The binder covers a broad surface of 6-carboxyhexanoate--CoA ligase from Aquificota. This surface includes the exposed edge of a β-strand, a largely hydrophobic patch of loops and short helices on one side of it, and a helix near the C-terminus on the other. All structures and changes in binding described here are computed, and none is measured.

Target sequence: MLLDRQIKELKKINQEIKKAGYNITPIIVGKFALTIYTQGMYPSNMISLLFPDIPLLEKVLKNLGFEKMGDFFVKEDIVVEVSKNFELITEGVFNQIEADGEIINVISLEDLLIDMMKQCVEGDETVCDLIKMLIKSYYSALDFHSIFRKAKDKRAVKKFREFQKSLYN

Starting binder, a 63-residue minibinder: MKKFSNTIDVGGIRLKRVNIIDVLIEALESIKSDSDSDSDSEETIKKSKKLKKFMLKFLKILQ

Backbone model:
């Protein structure tokens, strides 16, 4: 299964970075974060990583058998993007997830939902339904005060409030 | 070792919310504590600079 292979590669990447002397490992951002939070229901072949030492991350990827193709690193059907998109992490908060004894760093669910809501408010009902499902599944873990503070867009706040209330039907 | 305090278990996924500035400060301290001699190694200095540059990007976002 693609997700299982992607997690194995991430564990290898994290292990090599720790061997190189870093106590921090890359943070998953972008569409692969959605794959993680949905446990593979919405797959993506691209893993976007934020990390402070880009030359080291690139060296690790090459040593693990990834081939650099422009701004991407490719191994079979797995693609890694070395991301520079720091604004995806607002207020400096992210989540750590335990997977098979390894800690994986992922963009916060709140930031992911705020980014997805931009599509929902523009009429993408498929994305709206996905947001509803994530809110229902992760209700006990979500910081709604943070969502309402950070969303800024009145349409987004209204939609988040509606989706939060709909849990009690 | 307790690496995972303040976790929430949701649908089989254990989540811990963390602050990137705190994690980067710990990473900087870890690099310095691994140096037990004349720690002028070019590699240690380069790593510290990269972590500080990365941290500054998030400090600017928080403003």
């Amino acid at each position: 299964m693609l997700l299982d292979r992607q997690i194995k590669e991430l564990k290898k990447i994290n292990q090599e970075i720790k061997k190189a002397g870093y106590n921090i490992t890359p943070i998953i951002v972008g569409k692969f974060a959605l794959t993680i939070y949905t446990q593979g229901m919405y797959p993506s072949n691209m893993i976007s990583l934020l990390f402070p030492d880009i030359p080291l991350l690139e060296k690790v990827l090459k040593n693990l058998g990834f081939e650099k193709m422009g701004d991407f690193f490719v191994k079979e059907d797995i693609v890694v993007e070395v991301s520079k998109n720091f604004e995806l992490i607002t207020e400096g908060v992210f989540n750590q997830i335990e997977a098979d004894g390894e800690i994986i760093n992922v963009i916060s669910l709140e930031d992911l939902l705020i980014d997805m809501m931009k599509q929902c408010v523009e009429g993408d009902e498929t994305v709206c339904d996905l947001i509803k499902m994530l809110i229902k599944s992760y209700y006990s873990a979500l910081d709604f005060h943070s969502i309402f503070r950070k969303a800024k867009d009145k349409r987004a706040v209204k939609k988040f409030r509606e989706f939060q209330k709909s849990l009690y039907n | 070792m307790k690496k995972f305090s303040n976790t929430i278990d949701v649908g089989g996924i254990r989540l811990k919310r963390v602050n990137i500035i705190d994690v980067l400060i710990e990473a900087l301290e870890s690099i310095k504590s691994d140096s037990d001699s004349d720690s002028d190694s070019e590699e240690t200095i380069k790593k510290s600079k990269k972590l500080k540059k990365f941290m500054l990007k998030f400090l600017k976002i928080l403003q």

The binder's second strand pairs with the target's strand edge, while its two helices cover the hydrophobic patch. Each design adds mutations to the template, meaning the best binder so far, and is compared with it.

## Design 1: positions 4, 18 and 54

This design combines p.Phe4Ile + p.Val18Pro + p.Phe54Ile. Binder Phe4, in a loop, touches target Gln96 and Ile103. Strand residue Val18 hydrogen-bonds to the backbone of target Phe94, and helical Phe54 rests against target Phe51, Pro52 and Phe86.

The binder's predicted hold loosens, and the starting binder remains the template. No reliable pose emerges. Proline lacks the amide hydrogen used in strand pairing, which makes it a suspect, but the mutations are not separated.

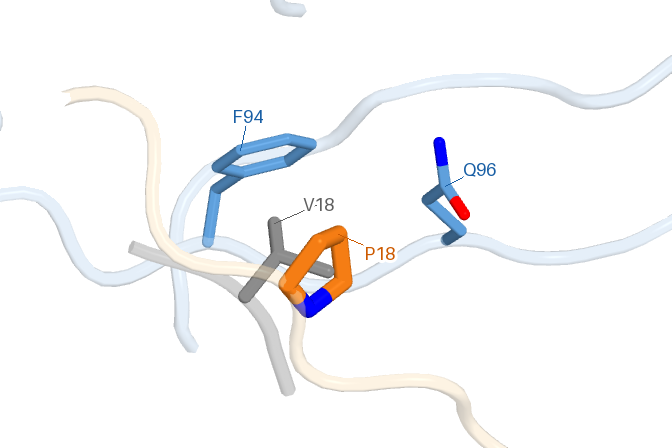
The p.Val18Pro site beside target Phe94 and Gln96, with the old side chain gray, the new one orange and target residues blue. Here and below, any dashes link polar atoms that lie close in one sampled model; the description keeps to bonds found in a majority of the models.

## Design 2: position 58

The mutation p.Phe58Asp replaces a ring on the binder's second helix that lies against target Phe86 and Ile89.

In the prediction, the change seems to hurt, and it is dropped. The binder's placement becomes uncertain, probably because a short, charged side chain is a poor partner for these hydrophobic residues.

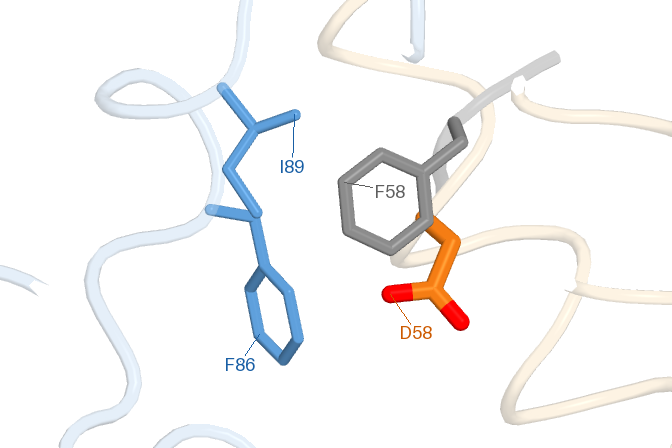
The p.Phe58Asp variant laid onto the earlier pose, with target Phe86 and Ile89.

## Design 3: positions 18 and 47

In p.Val18Tyr + p.Lys47Ile, the outgoing valine touches target Phe94 and Gln96. Lys47, on the binder's second helix, hydrogen-bonds to the backbone of target Ala20 and leans on Tyr22.

Were the binder to take on this pair, a loss of binding would be expected, so the template stands. No dependable pose is found. Tyrosine may crowd the paired strands, or β-branched isoleucine may suit the helix poorly.

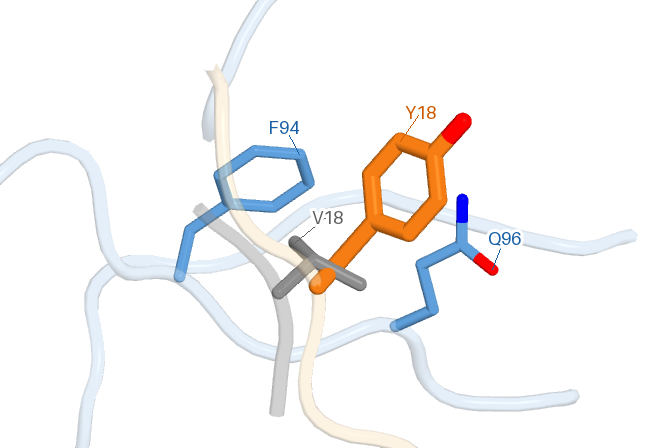
The p.Val18Tyr site with target Phe94 and Gln96.

## Design 4: position 15

The mutation p.Leu15Ile reshapes a second-strand side chain that contacts target Ile97 and Tyr138.

Predicted affinity stays about where it was, and leucine is retained. Isoleucine keeps those partners and adds target Tyr37 and Asn95. Elsewhere, binder Lys50 reaches target Tyr22 and binder Phe4 loses its contacts. Either hydrophobic isomer appears to serve.

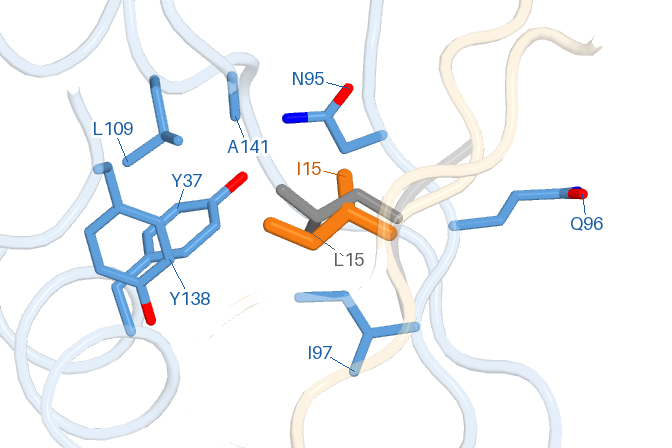
The p.Leu15Ile site among target residues including Tyr37, Asn95, Ile97 and Tyr138.

## Design 5: position 54

With p.Phe54Trp, a larger ring replaces the one facing target Phe51, Pro52 and Phe86.

The modelled interface is plausibly much more stable, and this design becomes the template. Tryptophan keeps those neighbors and also reaches target Ile27 and Leu50, so it probably fills the hydrophobic patch more completely. The gain comes despite binder Phe4 losing touch with the target.

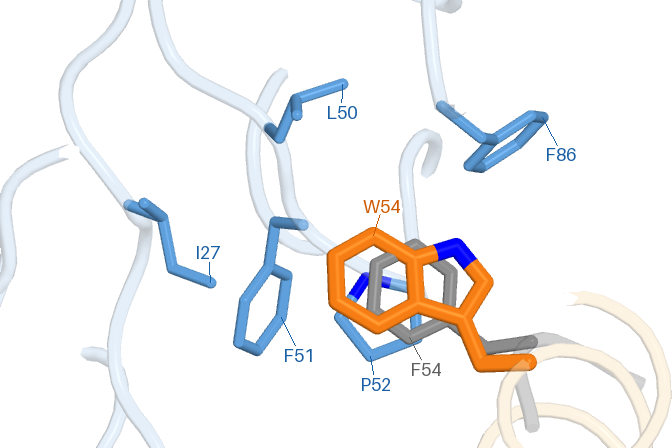
The p.Phe54Trp site with target Ile27, Leu50, Phe51, Pro52 and Phe86.

## Design 6: position 58

The mutation p.Phe58Gln puts a neutral amide in place of the ring, which in this template contacts target Ile89.

The predicted hold loosens sharply, and phenylalanine stays. Glutamine still touches Ile89 and hydrogen-bonds to the backbone of target Phe86, but binder Ala27 loses target Ile24 and binder Trp54 loses target Leu50. Together with the aspartate result, this suggests that polar groups cannot replace the ring's hydrophobic bulk.

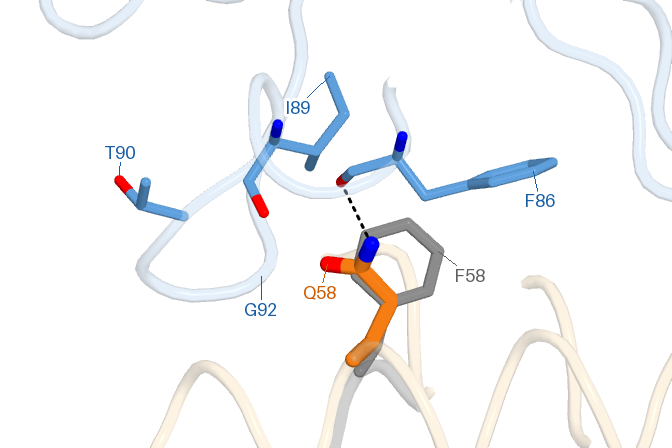
The p.Phe58Gln site with target Phe86, Ile89, Thr90 and Gly92.

## Design 7: position 47

The mutation p.Lys47Met removes the charge from a side chain that bonds to target Ala20 and lies along Tyr22.

The change seems to do nothing to predicted binding and is not kept. Methionine gives up the hydrogen bond but touches target Gly21 and Tyr22, so that bond looks dispensable when a similarly long, flexible side chain takes over.

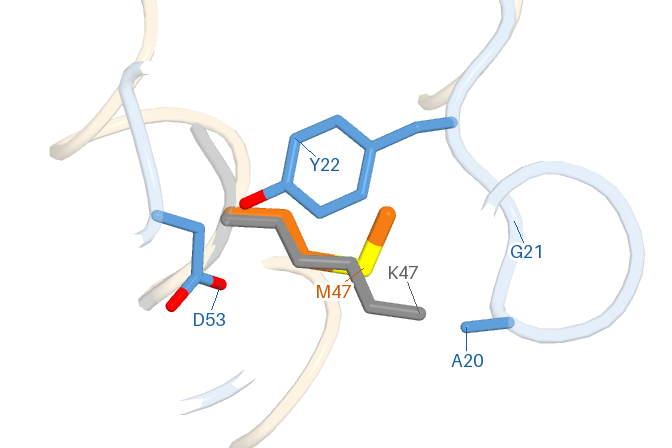
The p.Lys47Met site with target Ala20, Gly21, Tyr22 and Asp53.

## Design 8: positions 17, 30 and 47

This design carries p.Arg17Ala + p.Ser30Ala + p.Lys47Pro. From the binder's second strand, Arg17 forms a salt bridge with target Glu110 and a hydrogen bond to the Ala141 backbone. First-helix Ser30 touches target Asn23, and Lys47 meets target Ala20 and Tyr22.

Adopting these mutations would bring a large predicted loss of binding, so the template is unchanged. The complex cannot be modelled with confidence. The missing salt bridge and a proline within a helix are both plausible causes.

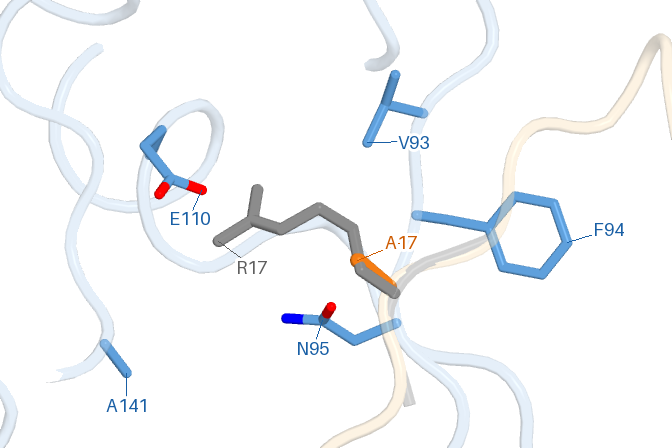
The p.Arg17Ala site with target Val93, Phe94, Asn95, Glu110 and Ala141.

## Design 9: positions 8, 17 and 51

The mutations are p.Ile8Leu + p.Arg17Met + p.Leu51Ile. Ile8, on the binder's first strand, only grazes target Ser140. Arg17 bonds to target Glu110 and Ala141, and second-helix Leu51 rests on target Tyr22.

Predicted affinity falls steeply, and the set is discarded. Again the binder has no trustworthy placement. Methionine cannot make a salt bridge, and the shared loss of Arg17 in this design and the previous one points to that residue without isolating it.

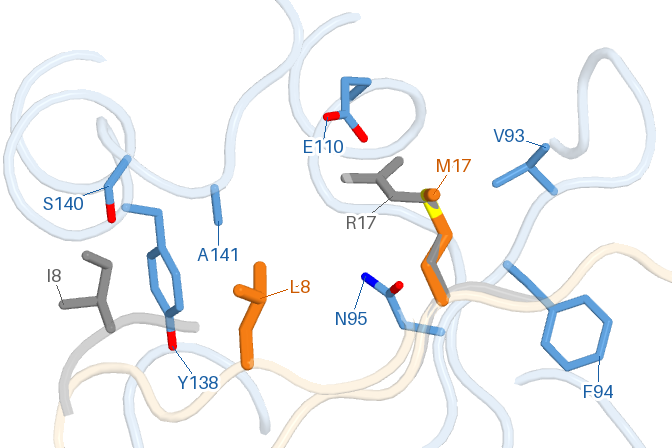
The p.Arg17Met and p.Ile8Leu sites with target residues including Val93, Glu110, Ser140 and Ala141.

## Design 10: positions 8, 14 and 50

In p.Ile8Val + p.Arg14Ala + p.Lys50Arg, the outgoing Ile8 skims target Ser140 and strand residue Arg14 skims target Gln96 and Ile97. Lys50, on the binder's second helix, contacts target Asp53.

The modelled interface is plausibly as stable as before, and the template stands. Valine touches target Ala141, alanine remains peripheral, and the new arginine forms a salt bridge with target Asp53. These added contacts bring no evident net benefit.

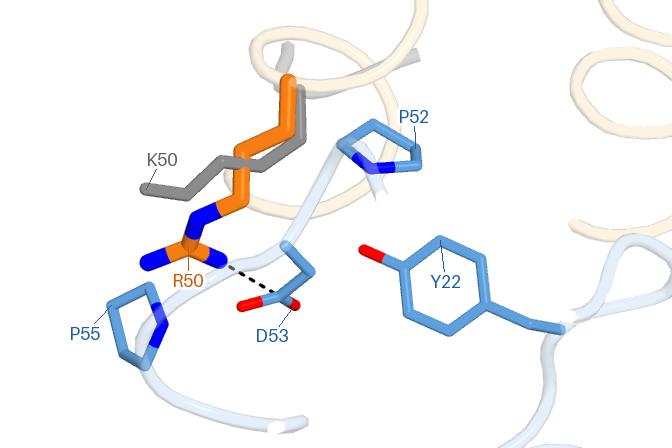
The p.Lys50Arg site with target Tyr22, Pro52, Asp53 and Pro55.

## Design 11: positions 11 and 26

The pair p.Gly11Asn + p.Glu26Asp alters the loop between the binder's strands and its first helix. Gly11 makes only slight contact with target Gln39, as does Glu26 with target Asn23.

The predicted hold tightens, making this the new template. Asn11 makes a backbone hydrogen bond to target Gln39, bonds to the Ser137 backbone, and lies against Ser137 and Tyr138. Binder Asp26 stays marginal, so anchoring the loop is the likelier explanation, though neither mutation is tested alone.

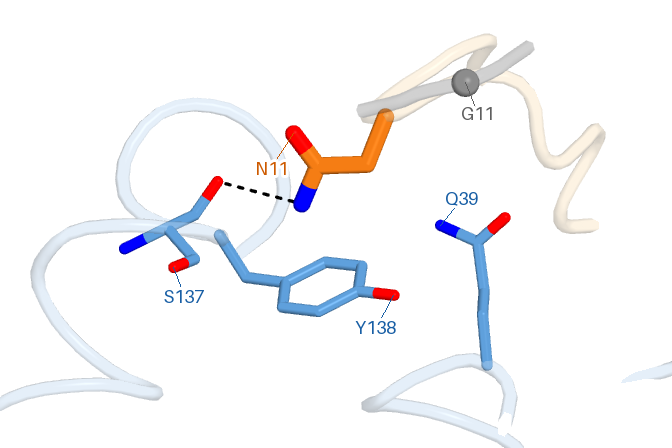
The p.Gly11Asn site with target Gln39, Ser137 and Tyr138, with the old binder laid onto the new pose.

## Design 12: positions 16, 18 and 58

This design combines p.Lys16Ile + p.Val18His + p.Phe58Glu. Binder Lys16 and Val18 pair backbone to backbone with target Gln96 and Phe94 respectively, while Phe58 touches target Ile89.

The change seems to hurt predicted binding badly and is dropped. Strand pairing survives, and His18 adds a hydrogen bond to target Gln96. Glu58 touches target Phe86 instead of Ile89, and binder Ala27 and Trp54 lose the same contacts as with glutamine. That echo implicates position 58, although the other mutations may contribute.

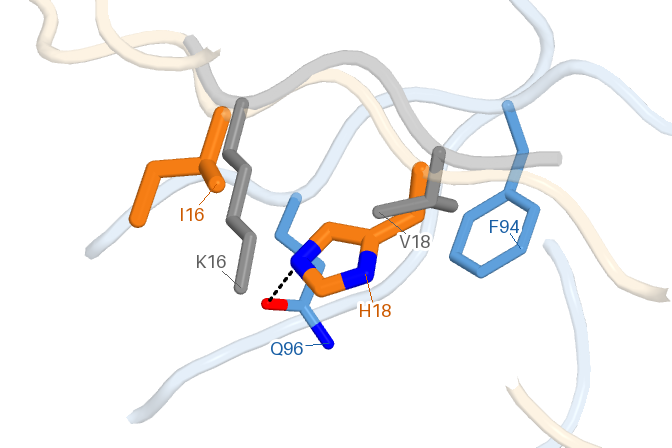
The p.Val18His and p.Lys16Ile sites with target Phe94 and Gln96.

## Design 13: positions 1, 16 and 50

The mutations are p.Met1His + p.Lys16His + p.Lys50His. Binder Met1 has no persistent partner, Lys16 pairs with the backbone of target Gln96, and Lys50 touches target Pro52 and Asp53.

Were the binder to take on all three, the predicted result would be improved binding, so they enter the template. His16 keeps the pairing and also rests against Gln96. His50 keeps its neighbors and hydrogen-bonds to target Asp53 and the Pro52 backbone. His1 stays free, so the compact polar rings at 16 and 50 probably account for the gain, in unknown shares.

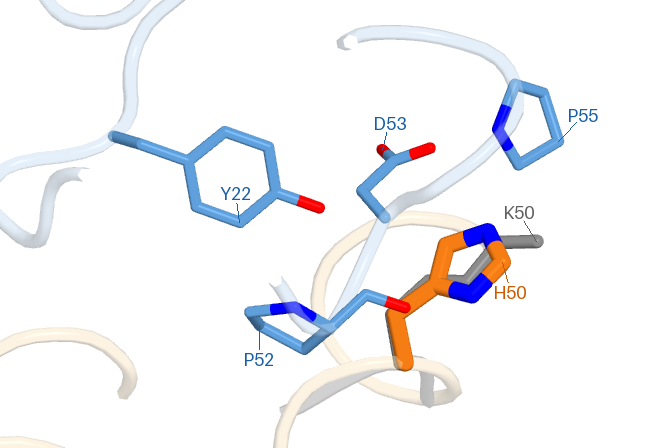
The p.Lys50His site with target Tyr22, Pro52, Asp53 and Pro55.

## Design 14: position 13

The mutation p.Ile13Leu changes a second-strand residue that touches target Gln39 and Ile97.

Computed affinity stays much the same, and isoleucine is retained. Leucine keeps Gln39 and trades Ile97 for target Tyr37, apparently an even exchange.

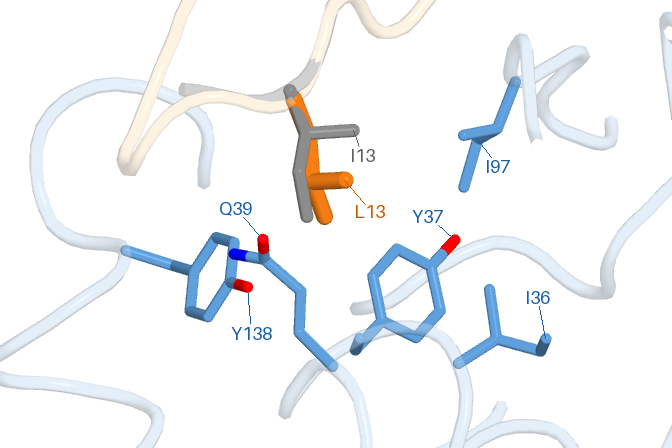
The p.Ile13Leu site with target Ile36, Tyr37, Gln39, Ile97 and Tyr138.

## Design 15: position 16

The mutation p.His16Trp enlarges the ring of a residue that pairs with and rests against target Gln96.

The modelled interface is plausibly less stable, so histidine stays. Tryptophan preserves the pairing and reaches target Glu98 and Ile103, but binder Val10 loses target Ala141 and binder Asn11 loses its bond to target Ser137. The bulkier ring may shift the strands and unseat their connecting loop.

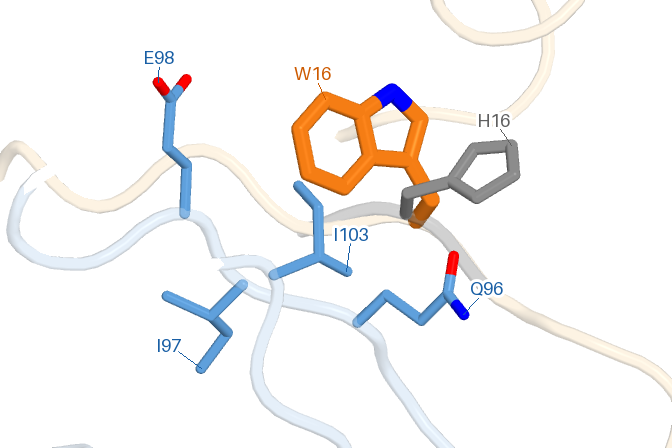
The p.His16Trp site with target Gln96, Ile97, Glu98 and Ile103.

## Design 16: position 60

The mutation p.Lys60Arg affects a second-helix residue with no lasting target contact.

The predicted hold is essentially unchanged, and the mutation is not kept. Arginine keeps the charge and likewise finds no partner, which probably explains the lack of effect.

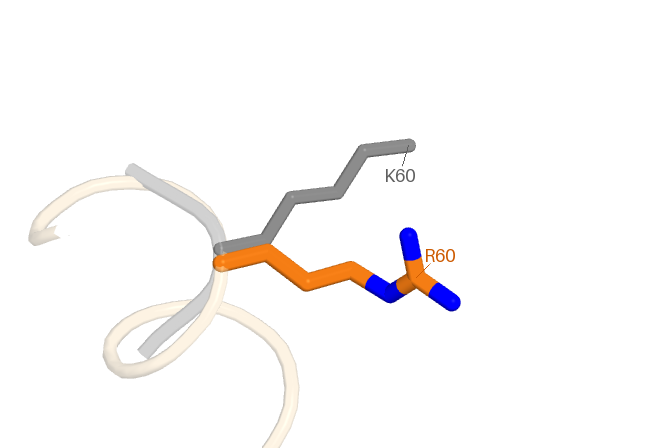
The p.Lys60Arg site, with no target residue close enough to be drawn.

## The resulting binder

Design 13 is the best overall, carrying p.Met1His + p.Gly11Asn + p.Lys16His + p.Glu26Asp + p.Lys50His + p.Phe54Trp. It is predicted to bind far better than the starting binder, with a confidently modelled interface.

Final sequence: HKKFSNTIDVNGIRLHRVNIIDVLIDALESIKSDSDSDSDSEETIKKSKHLKKWMLKFLKILQ

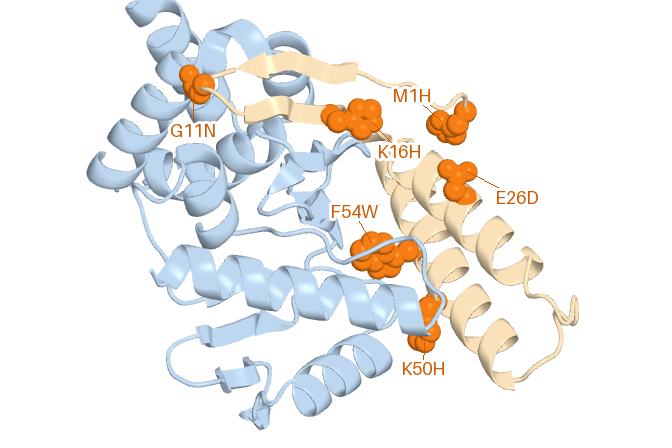
The whole final complex, with the target pale blue, the binder pale orange and side chains that differ from the start as orange spheres.

## What this target wants

The predictions favor aromatic bulk on the binder's second helix: tryptophan at 54 against target Leu50, Phe51 and Pro52, and phenylalanine at 58 against target Phe86 and Ile89. They also favor keeping the backbone pairing of binder residues 16, 18 and 20 with target Gln96, Phe94 and Gly92.

Evidence from combined mutations supports valine at binder position 18, arginine at 17 facing target Glu110, asparagine at 11 beside target Gln39 and Ser137, and histidines at 16 and 50. Binder positions 13 and 15 accept leucine or isoleucine, and 47 accepts lysine or methionine.

The predictions argue against polar or acidic residues at 58, tryptophan at 16 and, less directly, proline in the paired strand or second helix. Extra local contacts appear worthwhile only when the rest of the interface stays well seated.